Designing an antibody against a Dactylosporangium peptidase S26 protein

The target is a peptidase S26 domain-containing protein from Dactylosporangium, possibly just one domain of it.

Target sequence: MLDTHALRWLPWLLIRVAGGSMAPALHDGDLLLVRRYRGQPLRVGDIVVLHRPTGPVQLPPGVTVAAGPVPPQRAGRLVKRIAAFEGDDAMVVLGDSPGYDSRLFGPVPVSTTIGIVRRRL

Starting antibody Fv: VH: EVKLVESGGGLVQPGGSLRLACATSGFDFEDYDMSWVRQPPGKALEWLGFIENKNYGDTTEYSASVKGRFTISRDNSQSSLYLQMNTLRAEDSATYYCARHSEEMDLFLDYWGQGTLVTVSA VL: DIVMTQSPSSLAVSAGEKVTMNCKSSQSLTQSNSKFAFLAWYQQKPGQSPKLLIYWASKRESGVPDRFTGSGSGTDFALTISSVQAEDLAVYYCKQAFGNSTFGGGTKLEIK

The predicted pose of the binder on its target:
Amino acid sequence: MLDTHALRWLPWLLIRVAGGSMAPALHDGDLLLVRRYRGQPLRVGDIVVLHRPTGPVQLPPGVTVAAGPVPPQRAGRLVKRIAAFEGDDAMVVLGDSPGYDSRLFGPVPVSTTIGIVRRRL
Amino acid sequence: EVKLVESGGGLVQPGGSLRLACATSGFDFEDYDMSWVRQPPGKALEWLGFIENKNYGDTTEYSASVKGRFTISRDNSQSSLYLQMNTLRAEDSATYYCARHSEEMDLFLDYWGQGTLVTVSA
Amino acid sequence: DIVMTQSPSSLAVSAGEKVTMNCKSSQSLTQSNSKFAFLAWYQQKPGQSPKLLIYWASKRESGVPDRFTGSGSGTDFALTISSVQAEDLAVYYCKQAFGNSTFGGGTKLEIK
Repeated sequence: MLDTHALRWLPWLLIRVAGGSMAPALHDGDLLLVRRYRGQPLRVGDIVVLHRPTGPVQLPPGVTVAAGPVPPQRAGRLVKRIAAFEGDDAMVVLGDSPGYDSRLFGPVPVSTTIGIVRRRL
Repeated sequence: EVKLVESGGGLVQPGGSLRLACATSGFDFEDYDMSWVRQPPGKALEWLGFIENKNYGDTTEYSASVKGRFTISRDNSQSSLYLQMNTLRAEDSATYYCARHSEEMDLFLDYWGQGTLVTVSA
Repeated sequence: DIVMTQSPSSLAVSAGEKVTMNCKSSQSLTQSNSKFAFLAWYQQKPGQSPKLLIYWASKRESGVPDRFTGSGSGTDFALTISSVQAEDLAVYYCKQAFGNSTFGGGTKLEIK
């Protein structure tokens, strides 16, 4: 786990993939070289590291809200592919496999982008 | 046979401007990040900045020493890299190198040109 | 900016001797739990352009002889030449790529 506060000053980041949502492009444990986002152009197909959304979780069709609490918002990061933009300021981000992405939480602001994945090491 | 050839160096007065070019051949220029590095006579190397490849929008980054005065650009159709230097000072006198970032490791400079000398004197 | 300090500034050795030169950064070039340090070594022979020797602190670039070994992590790095050859006469620079790149001041190696 990397301390995102300490990393915001650096133009390049090493980010370790957790989970399988980006298979087969990326696998759990892969180490990524990431270009820190500072307003560079983003494109559909880019793989980005972004802050975990803090809004309400959208459930899949046919699933009801559980009686328990909404999953806690954590200081965490997601690695997702940009599938589309909505206006100038929002992006639809998807895993390459089904999971926790814009299918659940909808479009997210482009400002939540931490960095753009350049390559797997 | 990767080749990088700098040109455009010369004598210039303080406060003046100069445009350097780096002609490249032997590789698909548009797919590589490129850097400029300078070396004052008898002194250490100094990285000036870089420009990302076409797939990442030709985005630039600069060292604090030249930010606001120097502009890096590229012409992918002519396989050429440029350095526009404005408001030149005596401390900008150096040999200027262009260098290519390694394909495997985007951060490291695997091929360098021979350099072009810039002299800023009153 | 990350300051890179090289030592010694110069040294002279006889051919066949082992040399070690050091590079220290003002902050860690290794992210936690990563084996990858954002550090390279470049060789510049007299009158020539620099040449990449070592990247990621310890990996040799293609064509670089086995006698060149990079080591270290965090803030402390070293370049070792196990048996110096006459053609190793050069200035050696470390460069960090963790932030905006900066070079060290160089270590000049002379052969007696």

The site combines hydrophobic residues, including Trp12, Leu14, Leu31, Leu33 and Leu121, with the positively charged Arg35, Arg38, Arg43, Arg118 and Arg119. Binder residues are marked HC (heavy chain) or LC (light chain), and unmarked residues are the target's. Numbering is sequential along each chain.

All structures and binding outcomes here are computed, not measured. Each variant is compared with the parent, the best design so far.

1. Is tryptophan in place of HC Tyr56, with tyrosine in place of LC Trp56, an improvement on the parent? Prediction: no, a step backward, so the parent stays. HC Tyr56 in CDR-H2 rests against Ile116 and Arg118, while LC Trp56 in CDR-L2 covers Leu121. The variant cannot be placed reliably on the target, leaving the cause unclear.

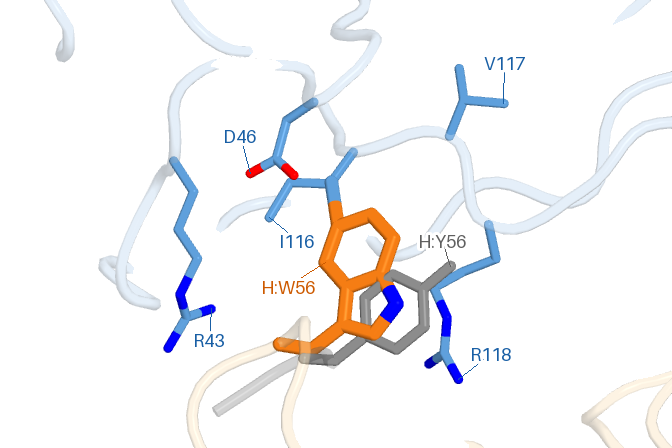
Tryptophan in place of HC Tyr56 near Ile116 and Arg118, with the old side chain gray, the new one orange and target residues blue. Here and below, any dashes link polar atoms that lie close in one sampled model; the description keeps to bonds found in a majority of the models.

2. Would asparagine in place of LC Ser32, with tyrosine in place of LC Phe36, tighten or loosen the grip? Prediction: tighten it, and both CDR-L1 replacements are kept. The serine only grazes Leu2, whereas asparagine meets Met1 and hydrogen-bonds to the backbone of Leu2 and Leu14. Tyrosine preserves the packing on Leu31 and Leu121. The new bonds may help, though neither replacement is tested alone.

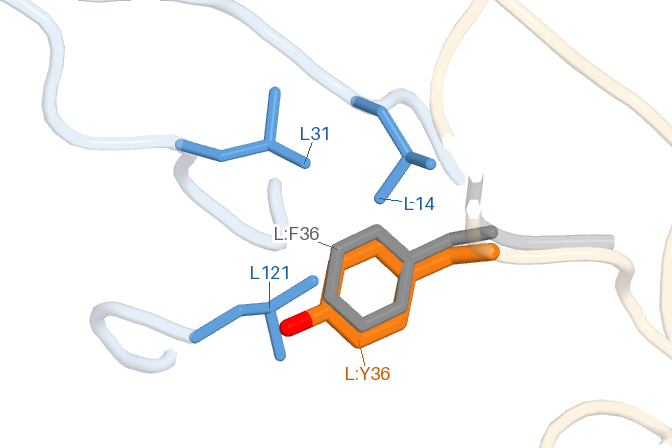
Tyrosine in place of LC Phe36, with Leu14, Leu31 and Leu121.

3. Would serine in place of HC Glu52 be worth keeping? Prediction: no, binding declines, and the parent stays. This CDR-H2 glutamate forms salt bridges with Arg35 and Arg118, but the short, neutral serine scarcely reaches Arg35. HC Asp33 picks up a bridge to Arg35 as HC Glu61 loses one. An acid between these arginines appears hard to replace.

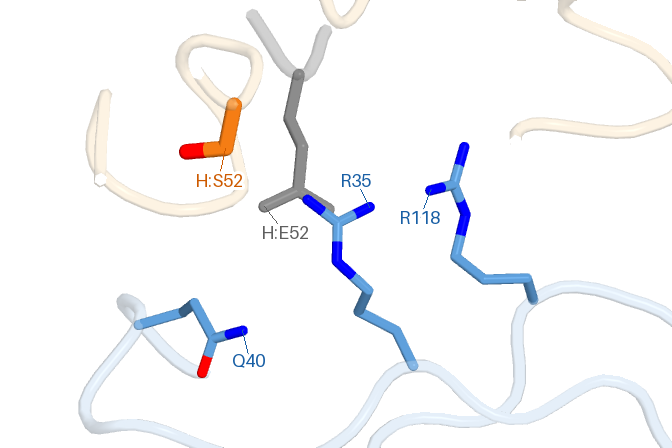
Serine in place of HC Glu52, with Arg35, Gln40 and Arg118.

4. Does phenylalanine in place of LC Tyr36, with proline in place of LC Phe98, improve on the parent? Prediction: no, they are roughly equal, and the parent stays. Either ring at LC 36 lies against Leu31 and Leu121, suggesting the hydroxyl matters little. In CDR-L3, proline trades packing on Leu10 for a backbone hydrogen bond with Trp12.

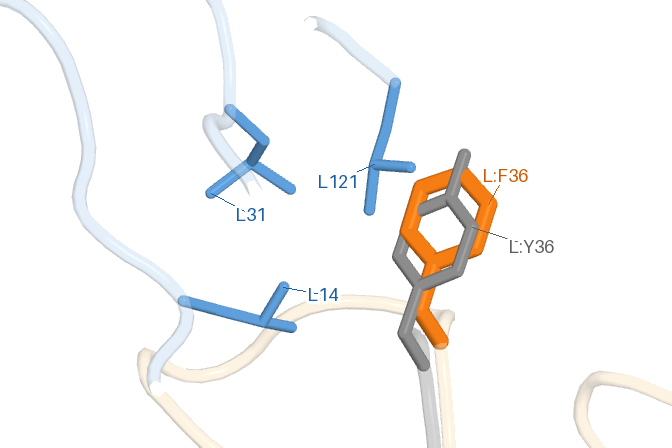
Phenylalanine in place of LC Tyr36, with Leu14, Leu31 and Leu121.

5. Would asparagine in place of HC Tyr56, with tyrosine in place of LC Asn100, strengthen or weaken the hold? Prediction: weaken it, so both are dropped. Asparagine only brushes Ile116 and Arg118, where the ring packed. LC 100, in CDR-L3, hardly meets Pro11 in either form, so the missing ring is the likelier cause.

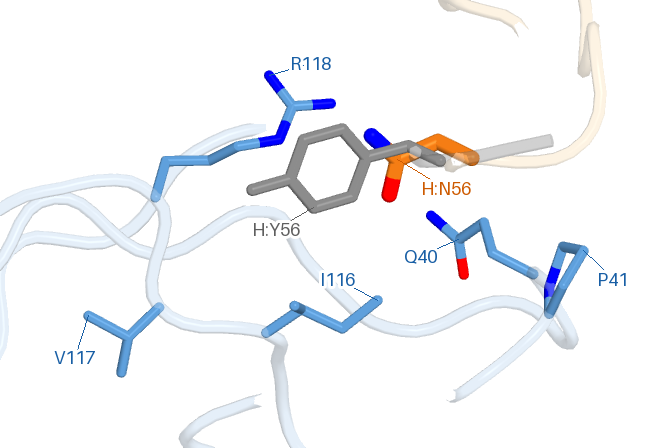
Asparagine in place of HC Tyr56, with Gln40, Ile116 and Arg118.

6. Are tryptophan in place of HC Glu52 and leucine in place of LC Phe38 worth adopting? Prediction: no, binding declines sharply, and the parent stays. No dependable complex emerges. The pair removes both the acid bridging Arg35 and Arg118 and the CDR-L1 ring against Trp12 and Leu14, so either loss could contribute.

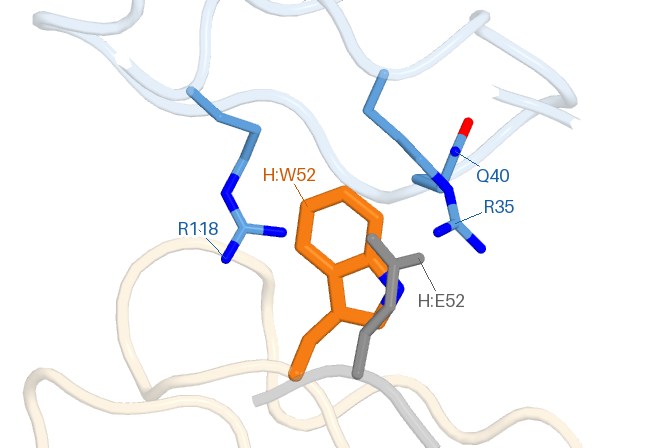
Tryptophan in place of HC Glu52, with Arg35, Gln40 and Arg118.

7. Is serine in place of HC Glu104 an advance on the parent? Prediction: yes, an improvement, and it is kept. This CDR-H3 glutamate has a backbone hydrogen bond with Arg119 but no salt bridge. Serine makes only glancing contact there, while HC Glu52 gains packing on Gln40. These contacts do not clearly explain the gain.

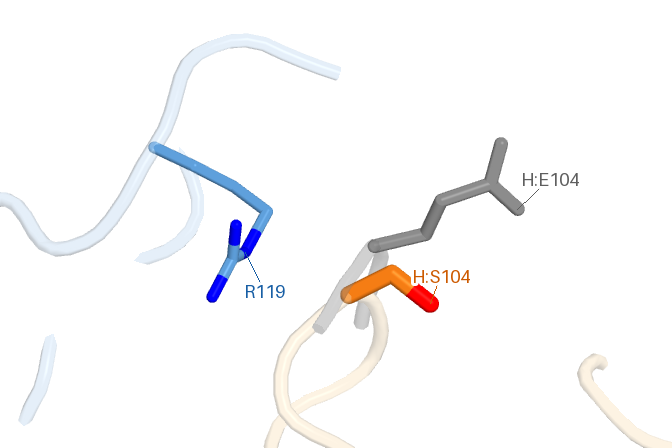
Serine in place of HC Glu104, with Arg119.

8. Would arginine in place of HC Asn55, with histidine in place of LC Tyr36, tighten or loosen the grip? Prediction: tighten it, and both carry forward. In CDR-H2, arginine gives up a hydrogen bond to Arg43 but still packs against it, and forms a salt bridge with Asp46. That bridge may outweigh the repulsion between the arginines. Histidine retains contact with Leu31 and Leu121, and its own contribution is unknown.

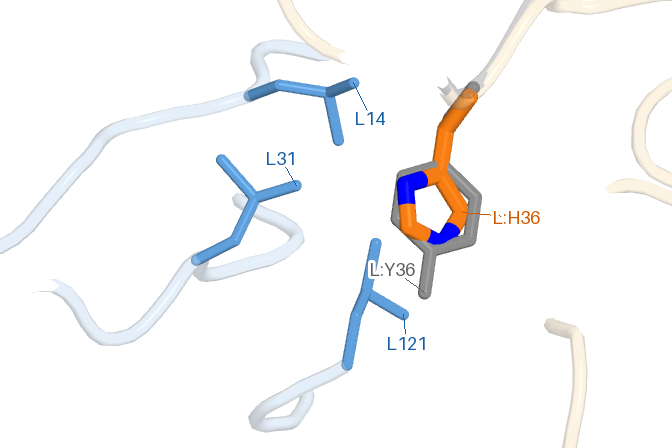
Histidine in place of LC Tyr36, with Leu14, Leu31 and Leu121.

9. Are glutamate in place of HC Phe50 and methionine in place of HC Leu107 worth keeping? Prediction: yes, binding improves, making this the parent. In CDR-H2, packing on Arg35 becomes a salt bridge, and HC Glu52 adds another with Arg38. In CDR-H3, flexible methionine reaches Leu33 as well as Trp12. Better charge pairing and fuller hydrophobic contact may both help.

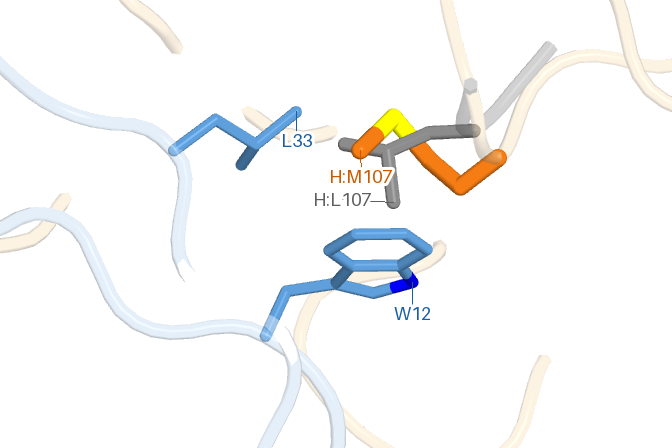
Methionine in place of HC Leu107, with Trp12 and Leu33.

10. Does tryptophan in place of LC Phe38, with asparagine in place of LC Phe98, improve on the parent? Prediction: no, a step backward, so both are dropped. The larger ring adds Leu13 and Leu33 to its contacts, and asparagine leaves Leu10 for Pro11 and Trp12, bonding to the latter's backbone. However, LC Gln31 loses its own bond to Trp12 and its packing on Leu13. The new contacts may displace more useful ones.

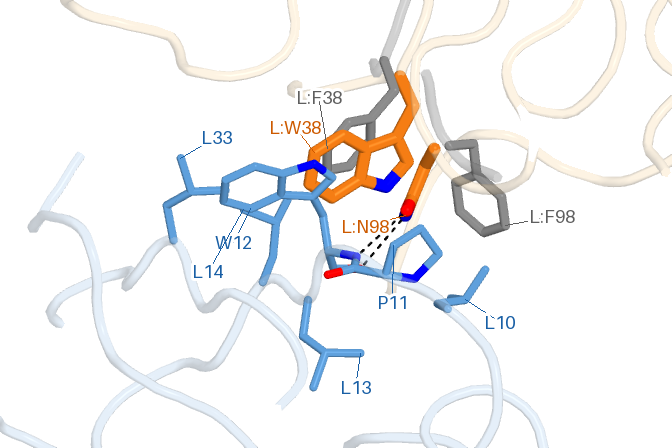
Tryptophan in place of LC Phe38 and asparagine in place of LC Phe98, with Leu10, Trp12, Leu13, Leu14 and Leu33.

11. Would leucine in place of HC Asn53, with phenylalanine in place of HC Ser104, strengthen or weaken the hold? Prediction: likely neither, and the parent stays. HC 53, in CDR-H2, only skims Arg118 either way. Phenylalanine gains a backbone hydrogen bond with Arg119, but HC Glu103 loses one and HC Asp106 loses its salt bridge there, perhaps cancelling any benefit.

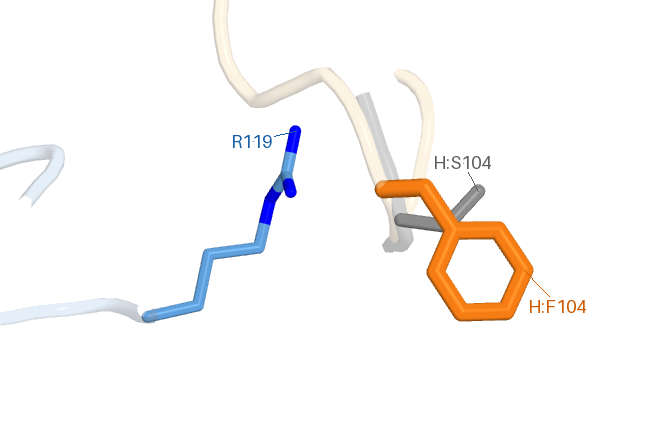
Phenylalanine in place of HC Ser104, with Arg119.

12. Are proline in place of LC Ser34 and methionine in place of LC Phe98 worth adopting? Prediction: not especially, as binding barely changes, and the parent stays. The CDR-L1 serine has only faint contact with Leu14 and Leu31, and proline has none that persists. Methionine covers Leu10 as phenylalanine does, suggesting a ring is unnecessary.

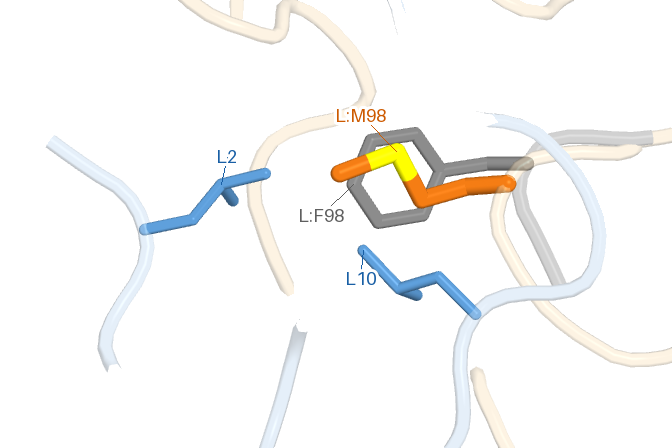
Methionine in place of LC Phe98, with Leu2 and Leu10.

13. Is isoleucine in place of LC Gln31 an improvement on the parent? Prediction: no, a large step backward, and it is dropped. This CDR-L1 glutamine packs against Leu2 and Leu13 and hydrogen-bonds to the backbone of Trp12 and Leu14. Isoleucine, lacking an amide, merely packs on Leu14, and LC Asn32 loses its bond there too. Despite its hydrophobic side chains, this target strand apparently needs a polar partner for its backbone.

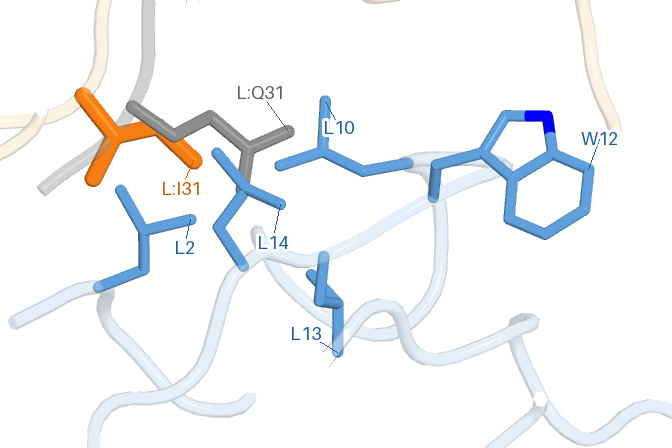
Isoleucine in place of LC Gln31, with Leu2, Trp12, Leu13 and Leu14.

14. Would glycine in place of LC Asn32, with glutamine in place of LC Asn100, tighten or loosen the grip? Prediction: likely neither, and the parent stays. Glycine forfeits the hydrogen bond to the Leu14 backbone, while LC 100 remains at the fringe of Pro11. The bond from LC Asn32 therefore seems dispensable in this parent.

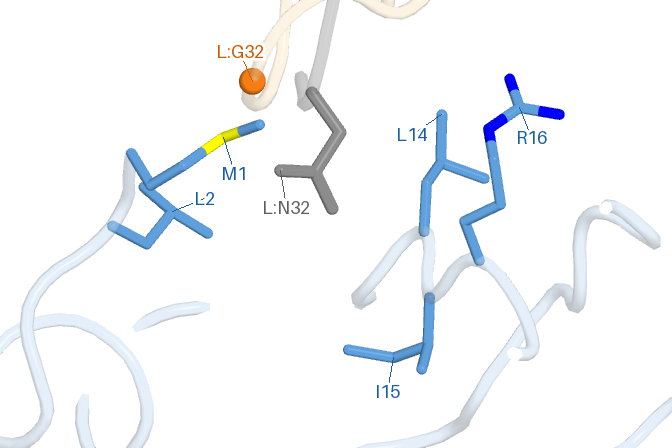
Glycine in place of LC Asn32, with Leu2, Leu14 and Ile15.

The best design is variant 9, predicted to bind far better than the start, with a confidently modelled interface. It carries HC Glu50, HC Arg55, HC Ser104, HC Met107, LC Asn32 and LC His36.

Final sequences: VH: EVKLVESGGGLVQPGGSLRLACATSGFDFEDYDMSWVRQPPGKALEWLGEIENKRYGDTTEYSASVKGRFTISRDNSQSSLYLQMNTLRAEDSATYYCARHSESMDMFLDYWGQGTLVTVSA VL: DIVMTQSPSSLAVSAGEKVTMNCKSSQSLTQNNSKHAFLAWYQQKPGQSPKLLIYWASKRESGVPDRFTGSGSGTDFALTISSVQAEDLAVYYCKQAFGNSTFGGGTKLEIK

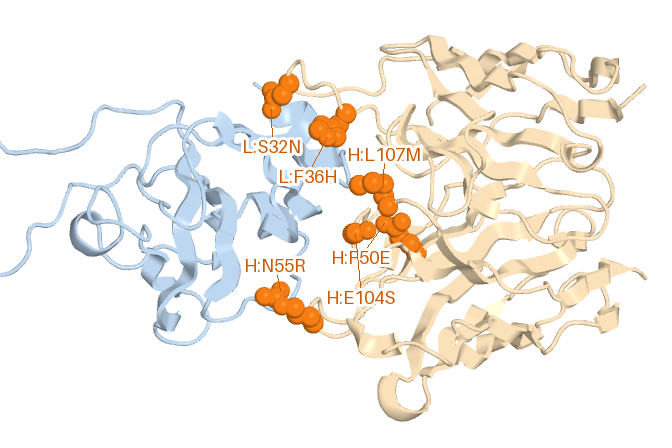
The final complex, with the target pale blue, the binder pale orange and side chains that differ from the start as orange spheres.

The predictions favor acids facing the target's arginines: HC Glu50 and HC Glu52 at Arg35, HC Glu52 and HC Glu61 at Arg38, and HC Asp33, HC Glu52 and HC Asp106 at Arg118. Yet serine is preferred to glutamate at HC 104, and HC Arg55 finds a partner in Asp46.

They also favor an amide at LC 31 for the Trp12 and Leu14 backbone, with hydrophobic packing from HC Tyr56 on Ile116, LC Phe38 on Trp12 and Leu14, and HC Met107 on Trp12 and Leu33. LC 36 appears to accept several rings. The clearest things to avoid are removing the acid at HC 52 and making LC 31 hydrophobic. Resizing the rings at HC 56 or LC 38 also looks risky, though those replacements are only tested in pairs.